# Side-chain replacements in a nanobody against a bacterial DUF86 protein

The target is a bacterial DUF86 domain-containing protein, or possibly one domain of it: MSRHARARLNDITLACDAISRYVDRADSNDEIVFDAIRLRLLEIGEAVKDLGPEMFSTEPGVPWREIARMRDHLAHRYFDTAHAVVNATARDDIPLLAAATERLLAGIDEN

The starting binder is a nanobody (VHH): QVQLVESGGGLVQAGGSLRLSCTASGRTDRIRYYAWFRQAPGKEREFLATVNWIKGNTYYMDSVKGRFTISRDKGKNTVYLQMDSLKPEDTAVYYCTADPWPLVDLDYWGQGTQVTVSS

Backbone model:
Amino acid sequence: MSRHARARLNDITLACDAISRYVDRADSNDEIVFDAIRLRLLEIGEAVKDLGPEMFSTEPGVPWREIARMRDHLAHRYFDTAHAVVNATARDDIPLLAAATERLLAGIDEN
Amino acid sequence: QVQLVESGGGLVQAGGSLRLSCTASGRTDRIRYYAWFRQAPGKEREFLATVNWIKGNTYYMDSVKGRFTISRDKGKNTVYLQMDSLKPEDTAVYYCTADPWPLVDLDYWGQGTQVTVSS
């Protein structure tokens, strides 16, 4: 249980780190880079969905429910996911998510 | 339980300008993004632009970049879409949306405002 939760939170942290690196290189219309960001966003959504809402109760400022549902929308509307939306998520939201995930990891380590 | 009311649509000649407004009310405390979409007759809804309500950062589709400007007035709980250099192909119903995370749930939509651009 705690080991599973740590693994999924680590997955989120690694995906956020990857997205941050990709964004630094996404200064053009490089669709390969944006596809890589989209894939990492899907992985984040899956990890959040797998952990469930109780894991995130101490971080209510992050919209975890909407993040958990991101996989469903990205999978069904992949064609509709514009670079503008990917940029907004990667640049404005991922740092917030990463910080909250690190706080959750710290909480598990203390217990 | 967010209500969104668009206004400012109308008939305008090609090359003209319009400014749309979207006023939000209700439980807006979880909303982090407002966006504009449009739907032309016989076409699917098309995303145009979004603004991060907290940080103020704006993001645009290439099709409208340079012609349309999204902005916010936190004091009025209002989002604007300034539309310049309008073309007949901009004719559509324009909708405002509100989301906690960009374009995931799209649960909150206004009723729309018609923009008609004559040649």

The site is mostly helical. One stretch of the target carries E66, R69, M70 and H73, just after the loop residue P63. Another runs from A84, V85 and A88 to the acidic pair D92 and D93. The binder's CDR3 lies mainly along the first stretch, and CDR1 and CDR2 mainly along the second. Numbering is sequential along each chain, not an antibody scheme.

All structures and binding effects here are computed, not measured. Each mutant is compared with the parent sequence, meaning the best design up to that point.

## Y33H+Y59K

Against the parent sequence, Y33H+Y59K is predicted to make a much poorer binder. In the parent, CDR1's Y33 hydrogen-bonds to target D93 and the backbone of A88. CDR2's Y59 lies across target A84, N87 and A88 and hydrogen-bonds to D92. The mutant cannot be placed reliably on the target, so the effects of losing each tyrosine cannot be separated.

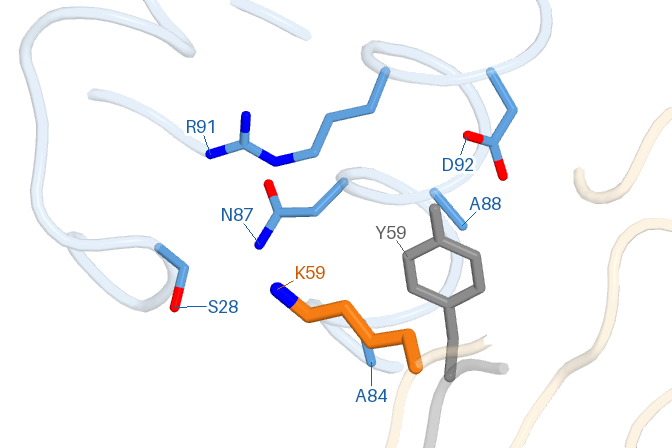
Y59K near target A84, N87, A88 and D92, with the old side chain gray, the new one orange and target residues blue. Here and below, any dashes link polar atoms that lie close in one sampled model; the description keeps to bonds found in a majority of the models.

## Y33W+K55S

The Y33W+K55S mutation boosts predicted affinity. W33 gives up the backbone hydrogen bond to target A88 but keeps the bond to D93, and its larger ring also reaches D92. In CDR2, S55 only grazes target D92, whose backbone the lysine bonded. Broader aromatic packing may explain the gain, though neither replacement is tested alone. Both enter the parent sequence.

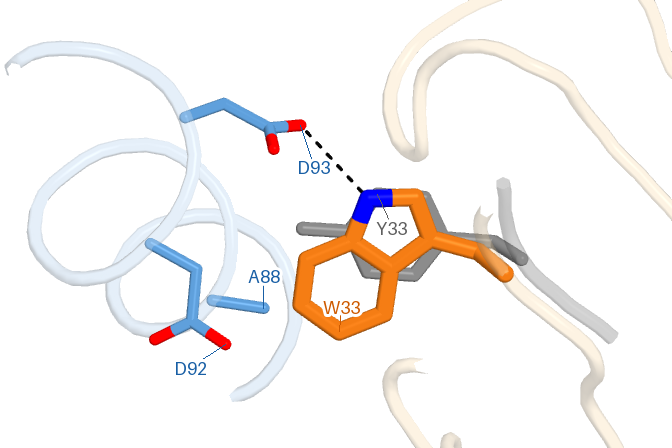
Y33W beside target A88, D92 and D93.

## L103I+V104I

Applied to the parent sequence, L103I+V104I is predicted to be roughly binding-neutral. CDR3 position 103 keeps target M70 but trades L41, V85 and T89 for H73 and F79. Position 104 moves from target E66 and M70 to Y78. One set of packing contacts seems to substitute for another, and the parent stays.

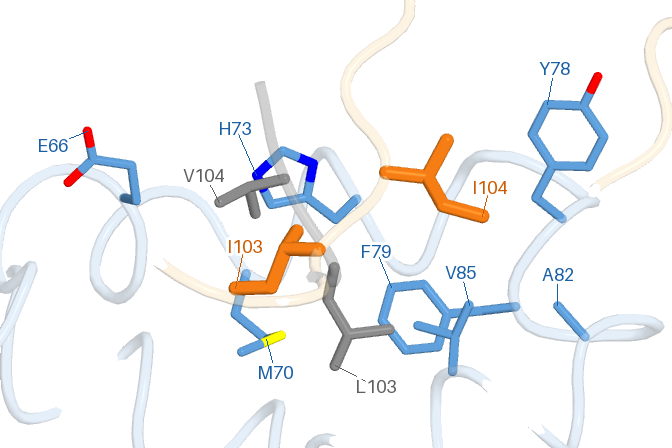
L103I+V104I among target E66, M70, H73, Y78, F79 and V85.

## V104G

Predicted affinity after V104G stands above that of the parent sequence. Valine packs against target E66 and M70, whereas glycine merely brushes H73. Nearby, binder P102 gains target A88 while L103 loses T89. The contacts alone do not explain the gain; perhaps glycine lets the loop settle with less strain. V104G is carried forward.

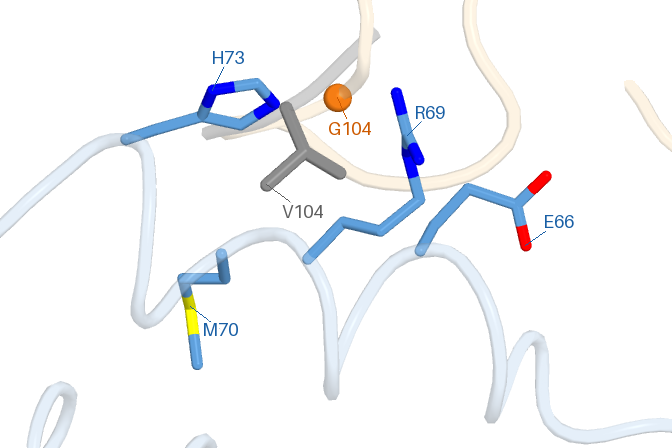
V104G near target E66, R69, M70 and H73.

## N57D+P100A

N57D+P100A is expected to leave a far poorer binder than the parent sequence. CDR2's N57 hydrogen-bonds to target D92, and aspartate replaces that bond with two negative charges side by side. In CDR3, A100 keeps target P63 but loses proline's contact with E66. Charge repulsion and reduced packing could both contribute.

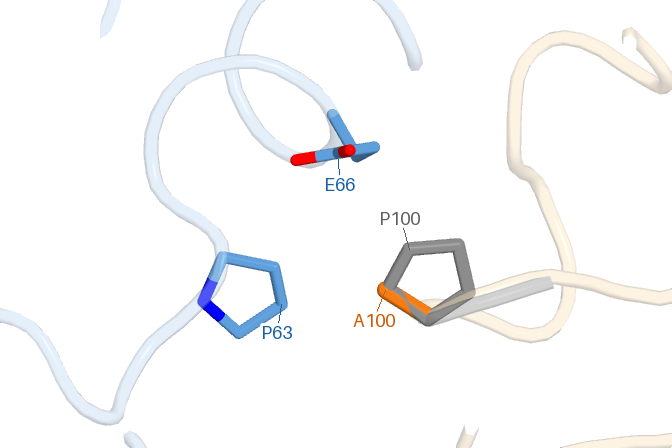
P100A beside target P63 and E66.

## T50A+N52D

The T50A+N52D mutation severely compromises predicted affinity. In CDR2, T50 has only a faint contact with target A88 to lose. N52, however, hydrogen-bonds to target D92, and aspartate here puts a negative charge near both D92 and D93. Binder W33 also loses its hold on that pair. Repulsion is the likelier cause, although it is not isolated.

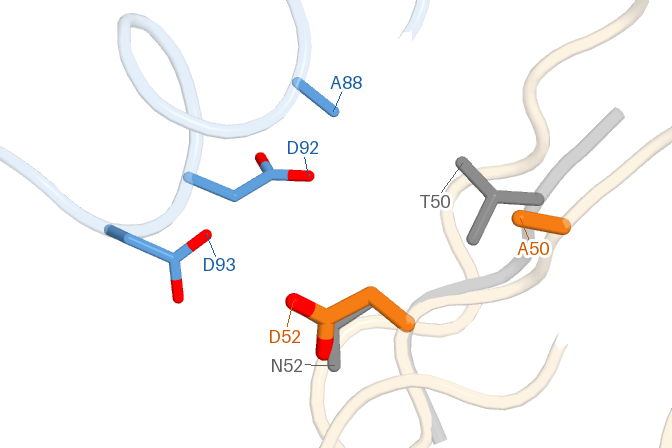
T50A+N52D near target A88, D92 and D93.

## T58A

In the model, T58A is essentially binding-neutral. Neither threonine nor alanine at this CDR2 position makes a lasting contact with the target, which probably explains the tolerance. The parent keeps T58.

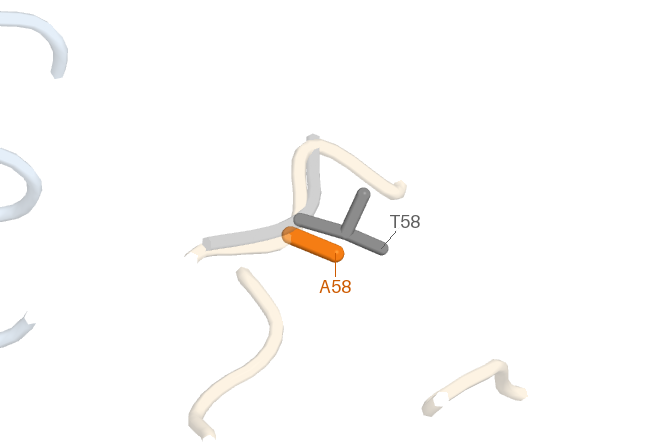
T58A, with no target residue close enough to be drawn.

## Y59R+L103E

Computed affinity after Y59R+L103E falls far below that of the parent sequence. Y59 covers target A84, N87, A88, R91 and D92, while L103 rests on the nonpolar M70, L74 and V85. The mutant has no dependable bound arrangement. Two packing residues become charged at once, and burying either charge could be costly.

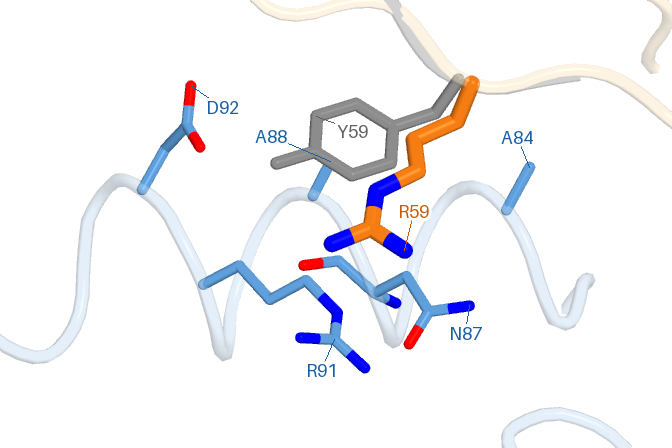
Y59R laid onto the parent's pose, near target A84, N87, A88, R91 and D92.

## S55A+D105Y

Against the parent sequence, S55A+D105Y is predicted to give a poorer binder. Position 55 loses its light touch on target D92. CDR3's D105 forms salt bridges with target R65 and R69 and a hydrogen bond with H73, whereas tyrosine only packs against R69. Those polar contacts may be worth more than relief from the nearby negative charge of target E66.

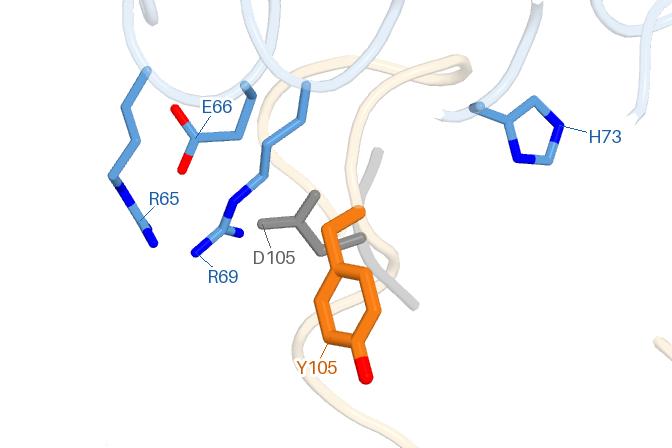
D105Y near target R65, E66, R69 and H73.

## P102A+L106W

The P102A+L106W mutation in CDR3 raises modelled affinity. A102 keeps proline's packing on target A88 and T89 and adds a backbone hydrogen bond to D93. Unlike proline, alanine has a backbone NH to donate, a plausible source of the gain. Position 106 stays peripheral, skimming target F79 instead of R77. Elsewhere, binder R32 gains target L96 and W101 gains E66, though binder D99 also nears the like charge of E66. Both replacements join the parent, with their separate shares unknown.

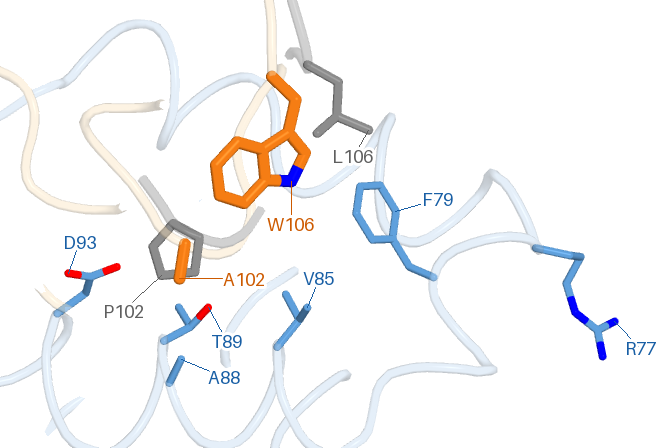
P102A+L106W near target R77, F79, A88, T89 and D93.

## N52A+D105E

Applied to the parent sequence, N52A+D105E is predicted to disfavor binding strongly. A52 touches target D92 but cannot make asparagine's hydrogen bond. E105 retains the salt bridge to target R69 and the bond to H73, yet binder P100 loses target E66 and L103 loses a backbone bond to T89. Either the missing amide or a loop displaced by the longer acid could be responsible.

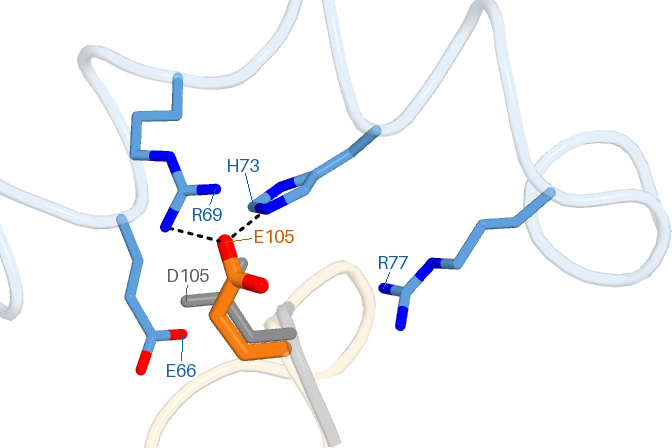
D105E near target E66, R69, H73 and R77.

## Y59L

Predicted affinity after Y59L stands far below that of the parent sequence. Leucine keeps only target A84, losing the packing on N87, A88 and D92 and the hydrogen bond to D92. The binder shifts, and N52 loses its bond to target D92 too. This single replacement suggests that hydrophobicity is not enough here: tyrosine supplies both a flat ring and a hydroxyl that reaches the acid.

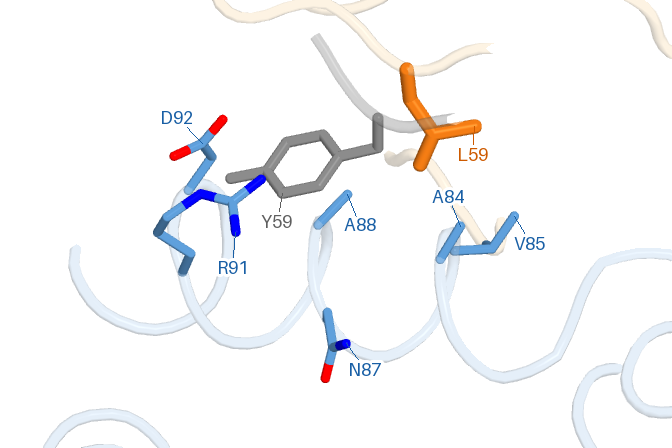
Y59L near target A84, N87, A88 and D92.

## W101S+G104N

Relative to the parent sequence, W101S+G104N is expected to be a much weaker binder. CDR3's W101 spans both stretches of the site, contacting target P63, E66, I67, M70, T89 and D93. Serine is too small to fill that space, and asparagine may restrict the loop at 104. No reliable complex emerges, so the loss cannot be apportioned.

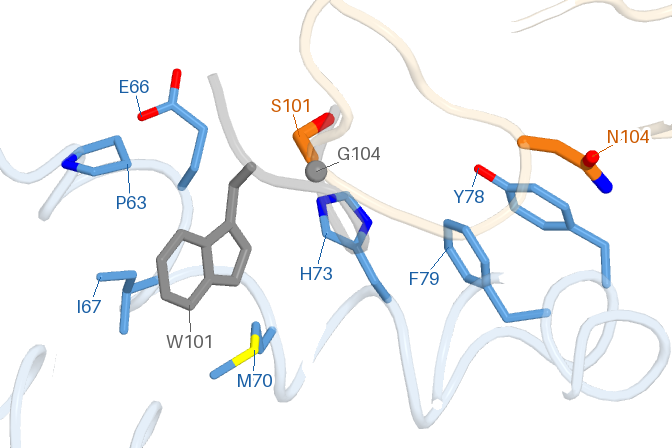
W101S+G104N laid onto the parent's pose, near target P63, I67, M70 and H73.

## A102T+W106I

The A102T+W106I mutation lowers predicted affinity. T102 keeps the backbone bond to target D93 and adds hydrogen bonds to T89 and D93, but no longer packs on A88. I106 just brushes target Y78 instead of F79. Binder W101 loses target E66, and L103 loses its backbone bond to T89. New hydrogen bonds, it seems, need not repay a disturbed fit.

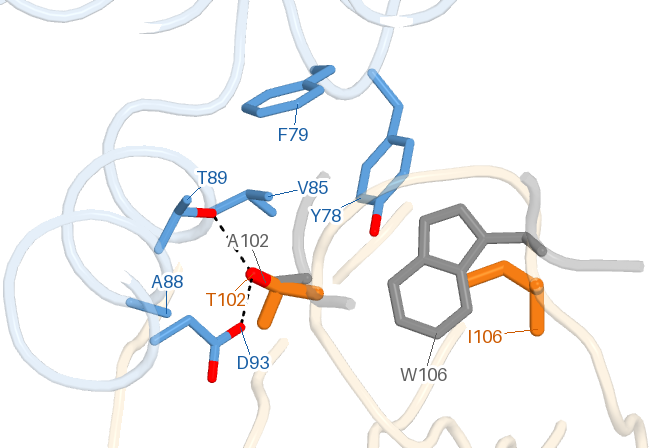
A102T+W106I near target Y78, F79, A88, T89 and D93.

## S55R+Y59Q

In the model, S55R+Y59Q heavily disfavors binding. Binder S55 and Y59 both hydrogen-bond to target D92 in the current parent. Arginine and glutamine could do so in principle, but no convincing binding position is found. Given Y59L, losing the tyrosine may suffice to explain this, so little is learned about R55.

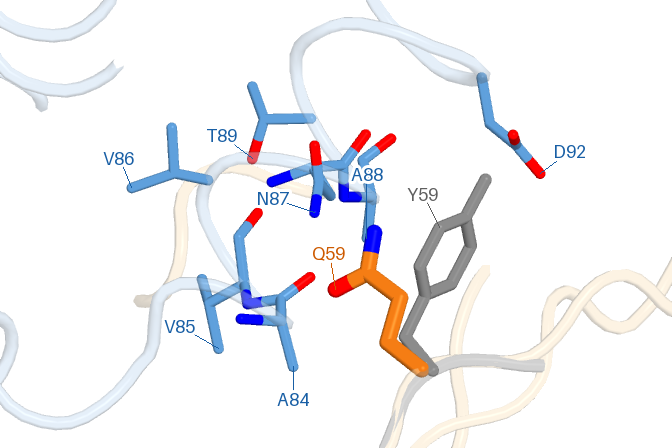
Y59Q laid onto the parent's pose, near target A84, N87, A88 and D92.

## Y59V+D105Y

Computed affinity after Y59V+D105Y lies far below that of the parent sequence. V59 contacts only target V85, with no bond to D92. Y105 packs on target H73 but lacks aspartate's hydrogen bond to it and the salt bridge to R69. The binder shifts, and W33 loses its packing on target D93. The result probably reflects weakened contacts on both sides of the site.

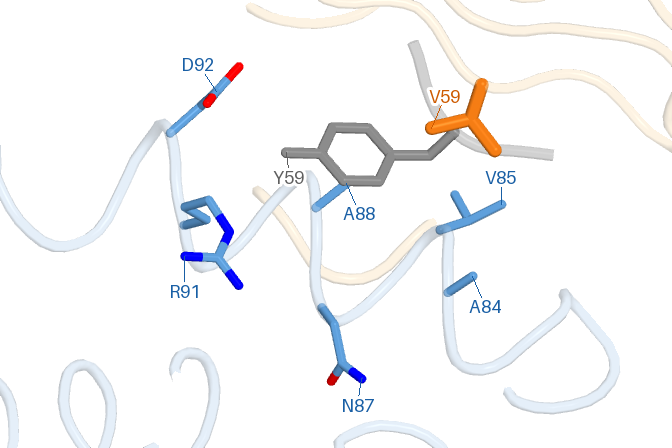
Y59V near target A84, V85, A88 and D92.

## S55T

Against the parent sequence, S55T is predicted to leave the binder about unchanged. Serine hydrogen-bonds to target D92, while threonine makes only glancing contact. That particular bond appears to contribute little, and the parent keeps S55.

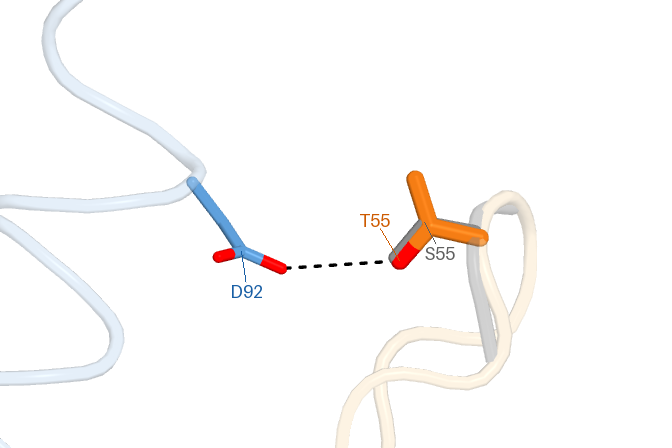
S55T beside target D92.

## Y59H+A102Y

The Y59H+A102Y mutation sharply reduces predicted affinity, and the mutant has no well-defined placement. Histidine keeps a ring at 59 but may be too short to reach target D92. Tyrosine at 102 may crowd target A88 and T89, against which the small alanine fits.

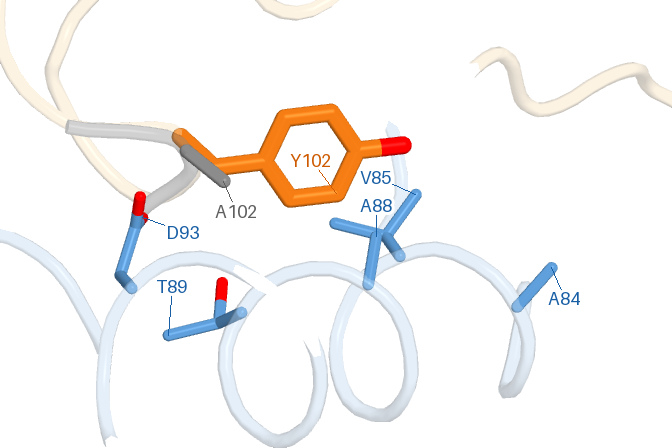
A102Y near target V85, A88, T89 and D93.

## N52D+N57P

Applied to the parent sequence, N52D+N57P is expected to disfavor binding greatly. Both asparagines hydrogen-bond to target D92. Aspartate brings a like charge, and proline has no hydrogen-bond donor and constrains the CDR2 backbone. These are plausible causes only, since no trustworthy complex is obtained.

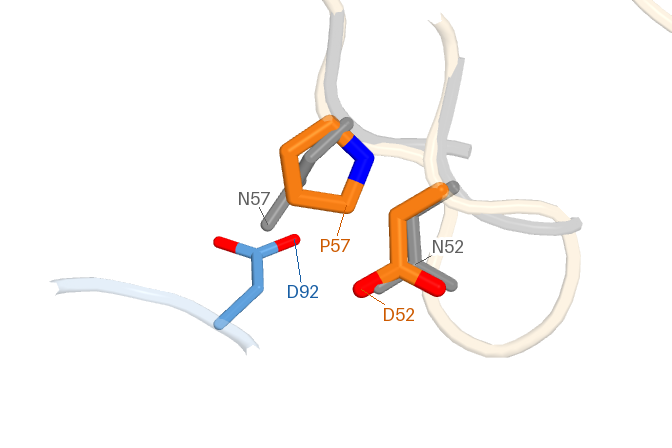
N52D+N57P laid onto the parent's pose, beside target D92.

## The final design and what the target wants

The best design carries Y33W+K55S+P102A+V104G+L106W. It is predicted to bind far better than the starting nanobody, through a confidently modelled interface.

Its sequence is: QVQLVESGGGLVQAGGSLRLSCTASGRTDRIRWYAWFRQAPGKEREFLATVNWISGNTYYMDSVKGRFTISRDKGKNTVYLQMDSLKPEDTAVYYCTADPWALGDWDYWGQGTQVTVSS

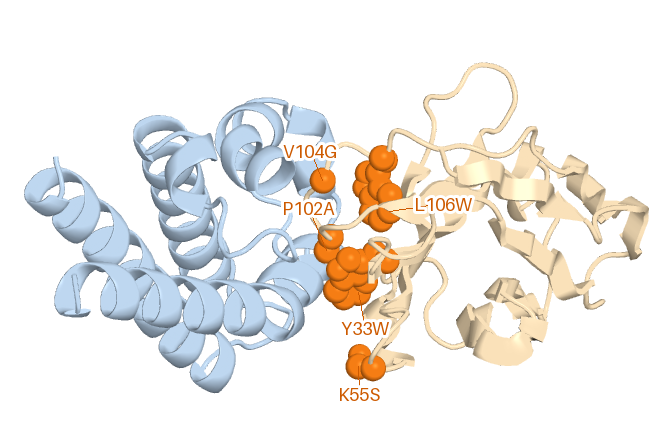
The final complex, with the target pale blue, the binder pale orange and the side chains that differ from the start as orange spheres.

The predictions favor a binder that surrounds target D92 and D93 with hydrogen-bond donors and covers the neighboring helix surface with aromatic rings. Binder Y59 is the clearest case: every mutant lacking it fares much worse, including one with no other change. N52 and N57 supply neutral amides to target D92, and W33 packs over the acidic pair, although the evidence for these comes from double replacements.

In CDR3, the predictions favor the large W101 between the two stretches, a nonpolar residue at 103 against target M70, and the short acid D105 facing target R69 and H73. Small residues suit the positions in between: alanine at 102, with its backbone bonded to target D93, and glycine at 104. Position 58 tolerates alanine and 55 accepts serine or threonine, while the contribution of the peripheral W106 remains uncertain.

The changes to avoid, on these predictions, are replacing Y59, placing acids beside target D92 and D93, and probably shrinking W101, charging position 103 or enlarging A102.